# Mutating a minibinder against an SRPBCC family protein

This site on an SRPBCC family protein from Micrococcaceae posed a mixed chemical problem. Its helices presented nonpolar methionine, isoleucine and alanine side chains, while nearby strands and loops carried polar and charged groups, which are costly to bury without partners.

Target sequence: MGANTAFTVTEQVYVPPARAWALLTDWAAAPAWMPDVSEMHAEGPLAVGQTIDFHSQGHDRSCTVSQLDVGRSITIASSQGDVQAYYRYELDGDGGATRLTLTADVVISEELAGMADQIRTAMAEADSGQLAGFKRFAEAAP

Starting binder, 87 residues: SSELEKAIENLIKLVKRNPEGFIDFLVELFDYYGFNPAEYLKEQITDSESKEKLKKFLRIILKEMEKKSGVEKVYEKFKEVLEELEN

Computed backbone of the complex, before any changes:
């Protein structure tokens, strides 16, 4: 686990990788499986540099696609103050199903070093269950 | 301690440098991640110098929050911490 890694989680999703990818990157469907997201959208086709806008916890927020290997991996980056978060999703085929891994790397400025572990722990507690939610959503989708 | 005093002084610098951006960050920590940095720092207090510095930070950030809408939840929680430190 890297020095900035808040968590890494893996789920076995019993749908083919192309289906899992389509569902994972269907931003409009995100409220069905992401905690506390009521709306999510992006303009145009999926691309590095694309801004994804969403509404969460009463606030309009955004993140950016920072890395993309279509059908295999996508990294979503967000920056708020002196914290930069990188959520990397990786899909591997596994006997007709998908092994989906999420790694959250959280870069925290020196000024916040005194609470960096607590910030990473809070982010892990909030988000490490995300893939279990995705699994339930994907396996139930038609 | 001198580490805690430095950490709090760094927070004071962050809020003075960019109060709106720092408040947005605190709102995210609290509303989305459930982390209250004021409560965390209060729990670490072991000396009067750190206590007075935390009170200073809280007075600054609460004053800045009064200029914004949509921050009522984090404002009230930070205000509670300041009131506990003053009593």
């Amino acid at each position: 686990m890297g020095a900035n890694t808040a968590f890494t989680v893996t789920e076995q999703v019993y749908v083919p990788p192309a289906r899992a990818w389509a569902l994972l990157t269907d931003w409009a469907a995100a409220p069905a499986w992401m905690p506390d997201v009521s709306e999510m959208h992006a303009e145009g086709p999926l691309a590095v540099g694309q801004t994804i806008d969403f509404h969460s916890q009463g606030h309009d927020r955004s993140c950016t696609v920072s890395q993309l290997d279509v059908g295999r991996s996508i990294t979503i980056a967000s920056s708020q103050g002196d914290v930069q978060a990188y959520y990397r999703y990786e899909l591997d085929g596994d006997g007709g199903a998908t092994r989906l891994t999420l790694t959250a790397d959280v870069v925290i400025s020196e000024e916040l070093a005194g609470m960096a572990d607590q910030i990473r722990t809070a982010m892990a507690e909030a988000d490490s269950g995300q893939l279990a939610g995705f699994k339930r959503f994907a396996e139930a989708a038609p | 301690s001198s580490e805690l005093e430095k950490a709090i002084e760094n927070l004071i610098k962050l809020v003075k440098r960019n109060p709106e951006g720092f408040i947005d960050f605190l709102v995210e920590l609290f509303d989305y991640y459930g982390f209250n940095p004021a409560e965390y720092l209060k729990e670490q207090i072991t000396d009067s110098e750190s206590k007075e510095k935390l009170k200073k930070f809280l007075r600054i950030i609460l004053k800045e929050m009064e200029k914004k809408s949509g921050v009522e939840k984090v404002y009230e929680k930070f205000k509670e911490v300041l009131e506990e430190l003053e009593n």

All structures and binding outcomes here came from computation rather than experiment. Each variant was compared with the parent sequence, the best design up to that point. Mutations always refer to the binder.

## D24N and P37L

The D24N/P37L variant gave a predicted loss of affinity. In helix 2, D24 had made a backbone hydrogen bond with target Q80, which asparagine only grazed. In helix 3, leucine kept proline's contact with target M115, but binder L41 lost that partner and binder F35 lost target I119. Either mutation could have been responsible, and neither was kept.

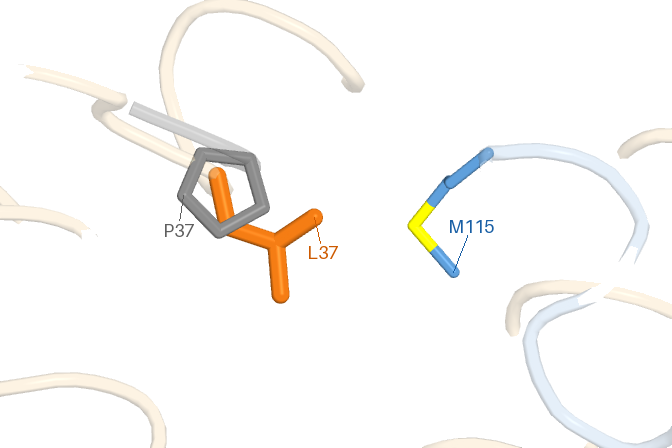
P37L beside target M115, with the old side chain gray, the new one orange and the target blue. Each close-up shows one of several predicted models, with close polar atoms joined by dashes; some don't hold up in repeat predictions, and the text doesn't count them.

## N10R and L14I

Once N10R and L14I were made, the modelled interaction was undermined. In helix 1, N10 had rested against target E111, whereas arginine only skimmed E110 and E111. Isoleucine, which branches nearer the backbone than leucine, kept target E111 but lost L112. Looser packing may explain the result, and both were dropped.

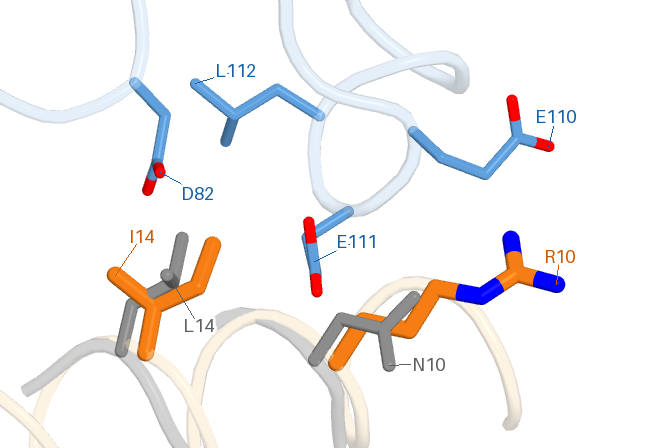
N10R and L14I near target E110, E111 and L112.

## Y33Q

Once Y33Q was introduced, the design was predicted to bind far more weakly. The helix 2 tyrosine had covered target A122, M123 and A126, while glutamine could not be placed reliably. A flexible amide probably replaced a broad ring poorly on this nonpolar patch. Y33 stayed.

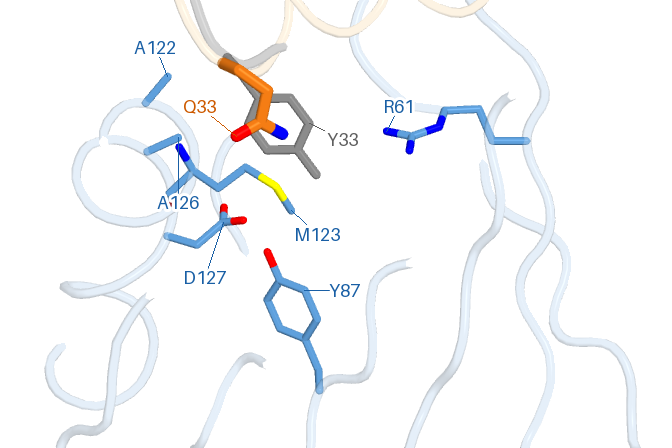
Y33Q with target A122, M123 and A126.

## Y40W

The Y40W mutant was classed as neutral for predicted affinity. Tryptophan preserved the helix 3 packing against target M115 and Q118 but lost tyrosine's hydrogen bond to Q118, suggesting that the ring mattered more than the hydroxyl. The parent sequence was retained.

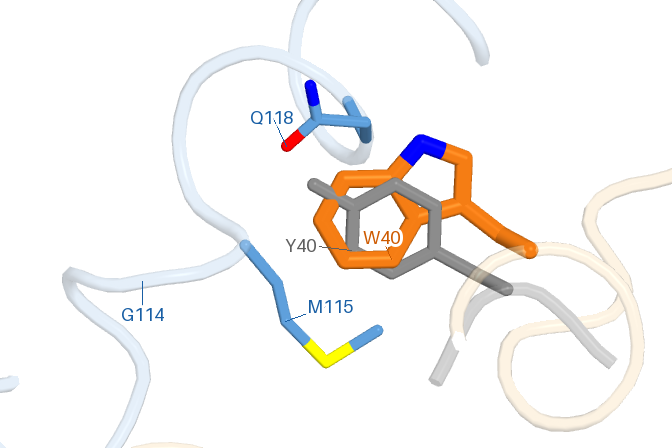
Y40W beside target M115 and Q118.

## V27S

In the V27S variant, computed recognition of the target roughly equalled that of the parent sequence. Serine in helix 2 gave up most of valine's contact with target H59, but binder E28 and D31 settled against that histidine, perhaps compensating. V27 remained.

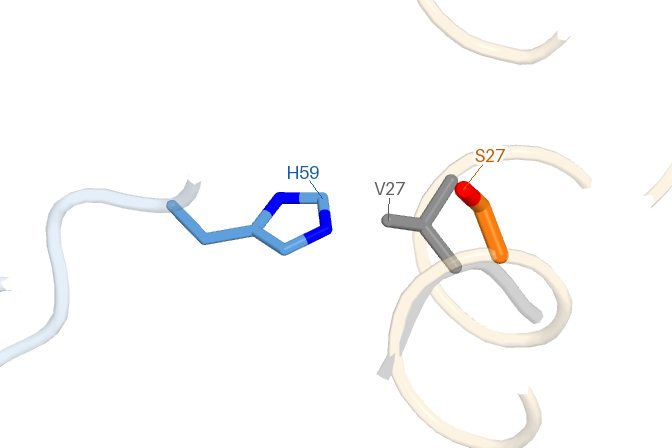
V27S next to target H59.

## F35I

In the presence of F35I, modelled binding appeared greatly diminished. The loop phenylalanine had lain against target Q118, I119 and A122, and isoleucine's placement was uncertain. A shorter, branched side chain probably could not span that helical surface, and F35 was kept.

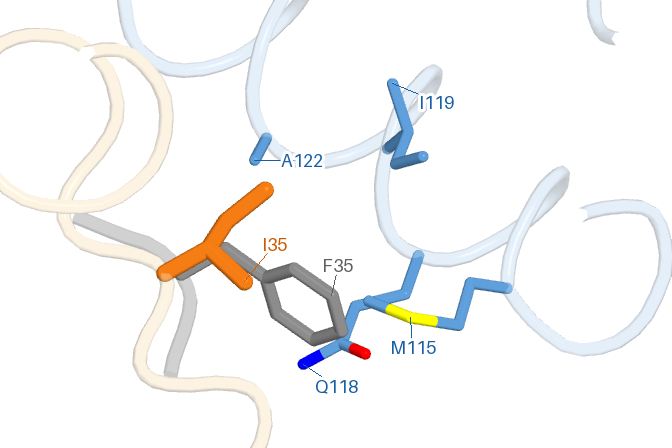
F35I among target M115, Q118, I119 and A122.

## G21E

The G21E variant gave a predicted gain in affinity and became the parent sequence. Glycine in helix 2 had no lasting target contact, whereas glutamate reached target loop residue G81. The added packing may have outweighed both the nearby negative charge of target D82 and the loss of binder R17's salt bridge to target E111 and binder D24's hydrogen bond to target Q80.

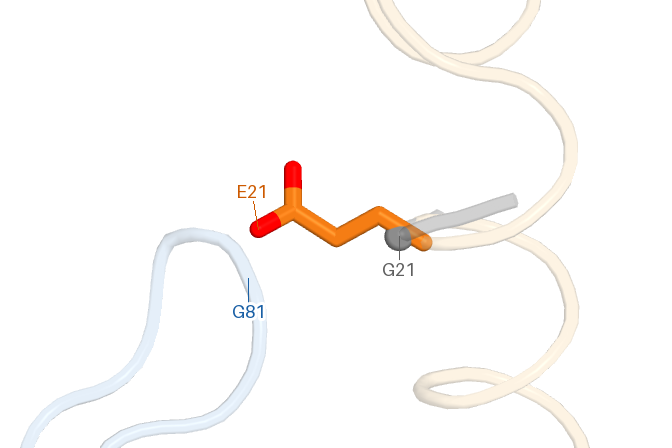
G21E beside target G81.

## A7S and E28I

Once A7S and E28I were made, the predicted interaction was strengthened, and both were carried forward. Position 7 in helix 1 merely brushed target G114 before and after. In helix 2, isoleucine surrendered glutamate's salt bridge to target R61, kept the packing against R61 and Q80, and added H59. Exposed salt bridges often contribute little, so nonpolar coverage may have served better, although neither mutation was tested alone.

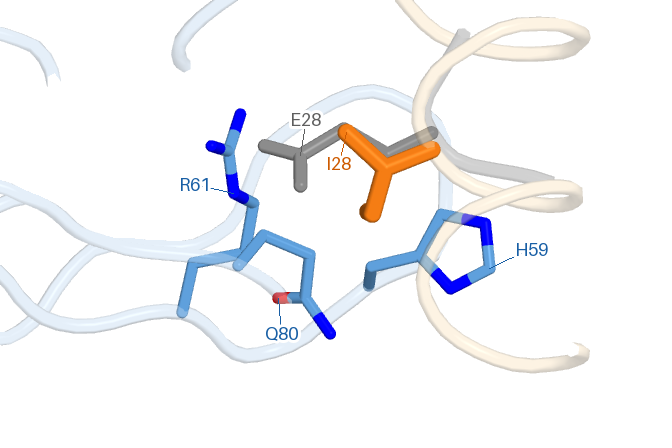
E28I with target H59, R61 and Q80.

## F25L and V74A

Once F25L and V74A were introduced, the design was predicted to bind more tightly, and both were kept. Leucine in helix 2 held target Q80 and V83 but lost phenylalanine's contact with L112, while binder D31 gained packing against target H59. Position 74 in helix 5 had no steady partner on the target either way. The contacts did not clearly explain the gain.

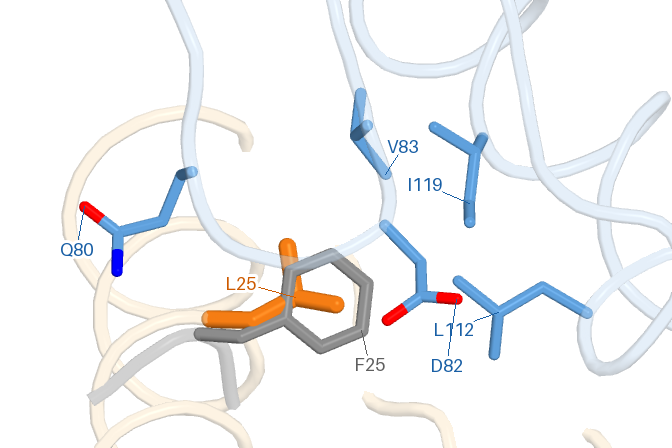
F25L near target Q80, V83 and L112.

## E21M and L25F

The E21M/L25F mutant was classed as reducing predicted affinity and was discarded. Methionine kept the contact with target G81 and removed the like charge near D82, while phenylalanine regained target L112. These seemingly favorable changes left the loss unexplained, though a preference for leucine at position 25 would fit both variants there.

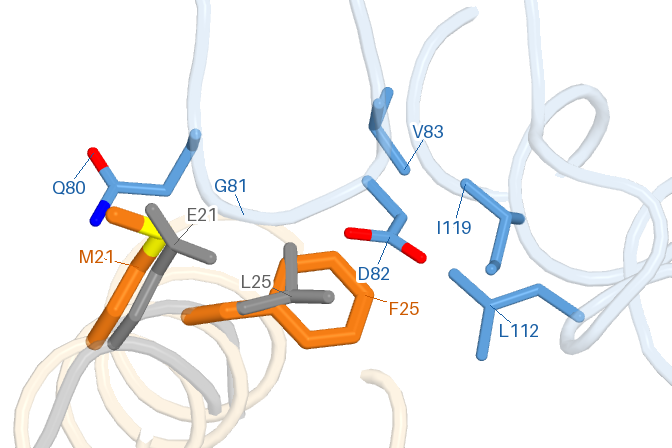
E21M and L25F with target G81, D82, V83 and L112.

## Y32N

In the Y32N variant, predicted recognition improved over the parent sequence, and the mutation was adopted. The helix 2 tyrosine had leaned on target S56, whereas asparagine hydrogen-bonded to it. Binder Y33 also gained packing and a hydrogen bond with target R61, possibly because its smaller neighbor left room. Binder Y40 lost its hydrogen bond to target Q118.

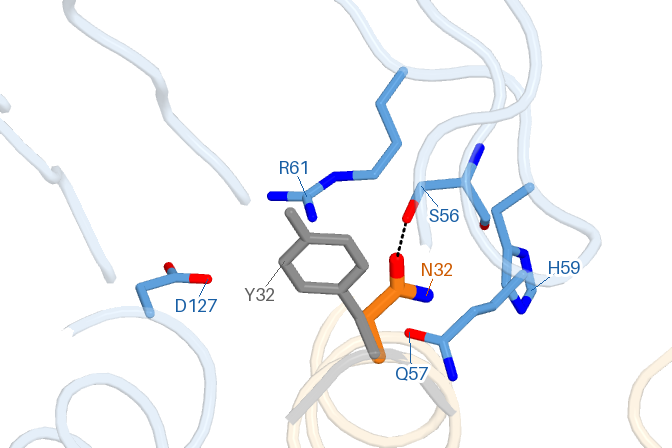
Y32N near target S56, Q57 and R61.

## S7H

In the presence of S7H, computed binding appeared unaffected. Histidine packed against target G114, which serine had scarcely reached, and binder L41 regained target M115. The extra contact brought no evident benefit, so S7 stayed.

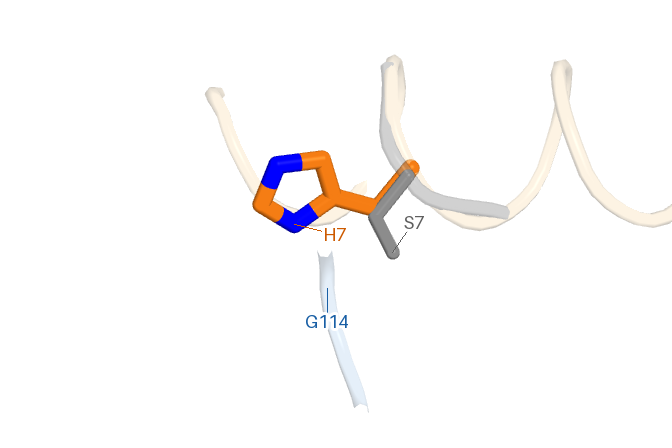
S7H beside target G114.

## V27S and Y33Q

The V27S/Y33Q variant gave a large predicted loss of affinity and was dropped. Position 27 remained at the fringe of target H59. Glutamine touched target A122 and M123 but lost A126 and both interactions with R61. The earlier single mutations pointed to Y33Q as the likely cause.

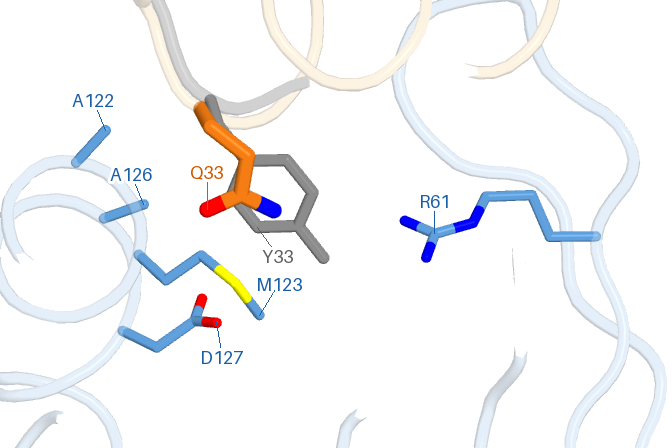
Y33Q with target R61, A122, M123 and A126.

## N32H and Y33M

Once N32H and Y33M were made, the modelled interaction was severely undermined. Histidine exchanged the hydrogen bond to target S56 for bonds to target D36, Q57 and D127. Methionine kept target A122 and M123 but lost R61 and A126. A nonpolar chain perhaps could not stand in for the tyrosine ring, though histidine may also have contributed. Neither was kept.

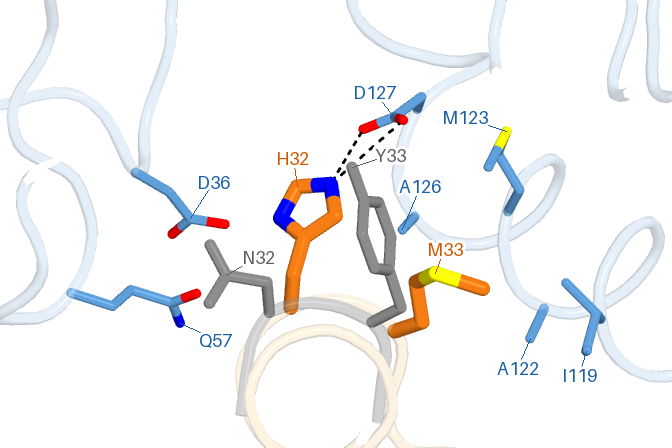
N32H and Y33M among target D36, Q57, A122, M123 and D127.

## V27A and Y40W

Once V27A and Y40W were introduced, predicted binding was neither tighter nor weaker. Alanine, like valine, hardly met target H59, and tryptophan covered target M115 and Q118 as tyrosine had. Both positions again seemed tolerant, and the parent sequence stood.

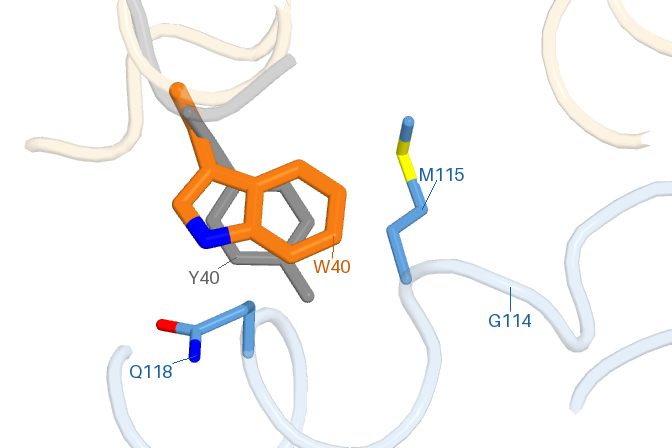
Y40W near target G114, M115 and Q118.

## N10H

The N10H mutant was predicted to be affinity-neutral and was not adopted. Histidine lay against target E111 as asparagine had, so the two polar side chains apparently did similar work.

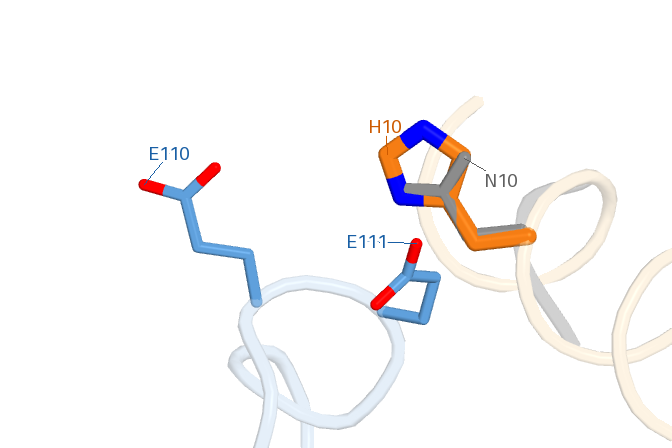
N10H beside target E110 and E111.

## E21Y and Y33V

In the E21Y/Y33V variant, computed recognition was far poorer than in the parent sequence. The new Y21 added packing against target Q80 and a hydrogen bond to the backbone of target G81. Valine kept target A122 and M123 but lost R61 and A126. As with the other Y33 replacements, losing the ring probably dominated, and both mutations were dropped.

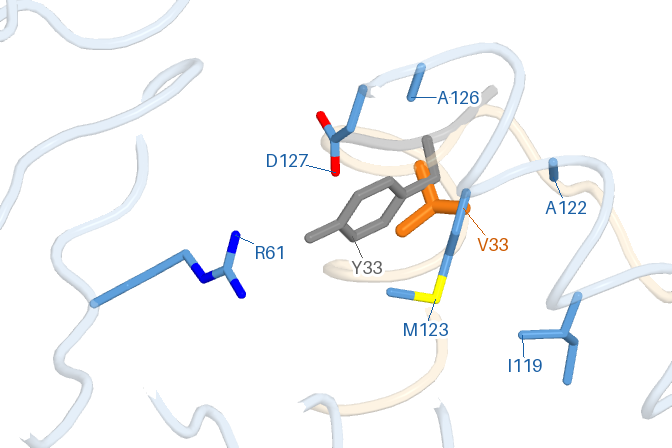
Y33V with target R61, A122, M123 and A126.

## E76K

In the presence of E76K, predicted binding appeared essentially unchanged. Neither side chain at this helix 5 position made steady contact with the target, which probably explains why reversing the charge mattered little. E76 was retained.

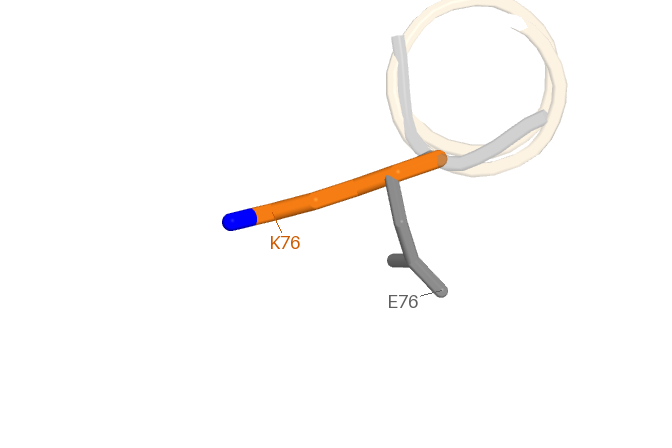
E76K, with no target residue close enough to draw.

## The final design

The best design carried A7S, G21E, F25L, E28I, Y32N and V74A. It was predicted to bind far better than the starting binder, with a confidently modelled interface.

Final sequence: SSELEKSIENLIKLVKRNPEEFIDLLVILFDNYGFNPAEYLKEQITDSESKEKLKKFLRIILKEMEKKSGVEKAYEKFKEVLEELEN

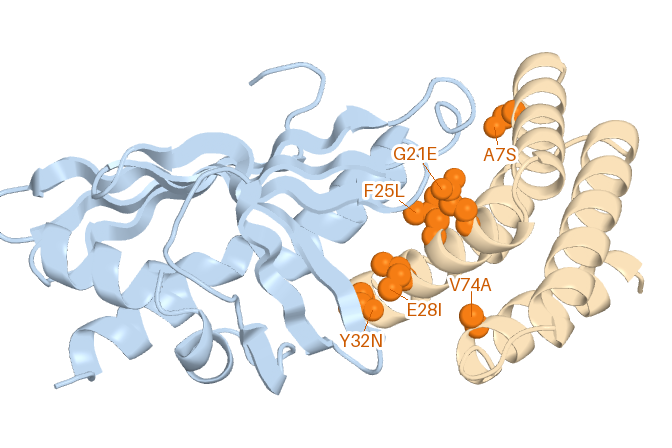
The final complex, with the target pale blue, the binder pale orange and the mutated side chains as orange spheres.

## What this target wants from a binder

The predictions favored aromatic rings at binder Y33 and F35, covering the target's helical surface from M115 to A126, with Y33 also hydrogen-bonding to target R61. Every variant that replaced either ring fared far worse. Binder L11, L14, L29, P37 and Y40 supplied the surrounding packing, and position 40 accepted tryptophan too.

Toward the target's strands and loops, the predictions favored glutamate over glycine at binder position 21 and a small hydrogen-bonding asparagine at 32. Aliphatic L25 and I28 were also favored, though each arrived with a second mutation.

Beyond preserving the two rings, the predictions argued against the pairs D24N/P37L, N10R/L14I and E21M/L25F. Additional contacts alone did not guarantee better predicted binding.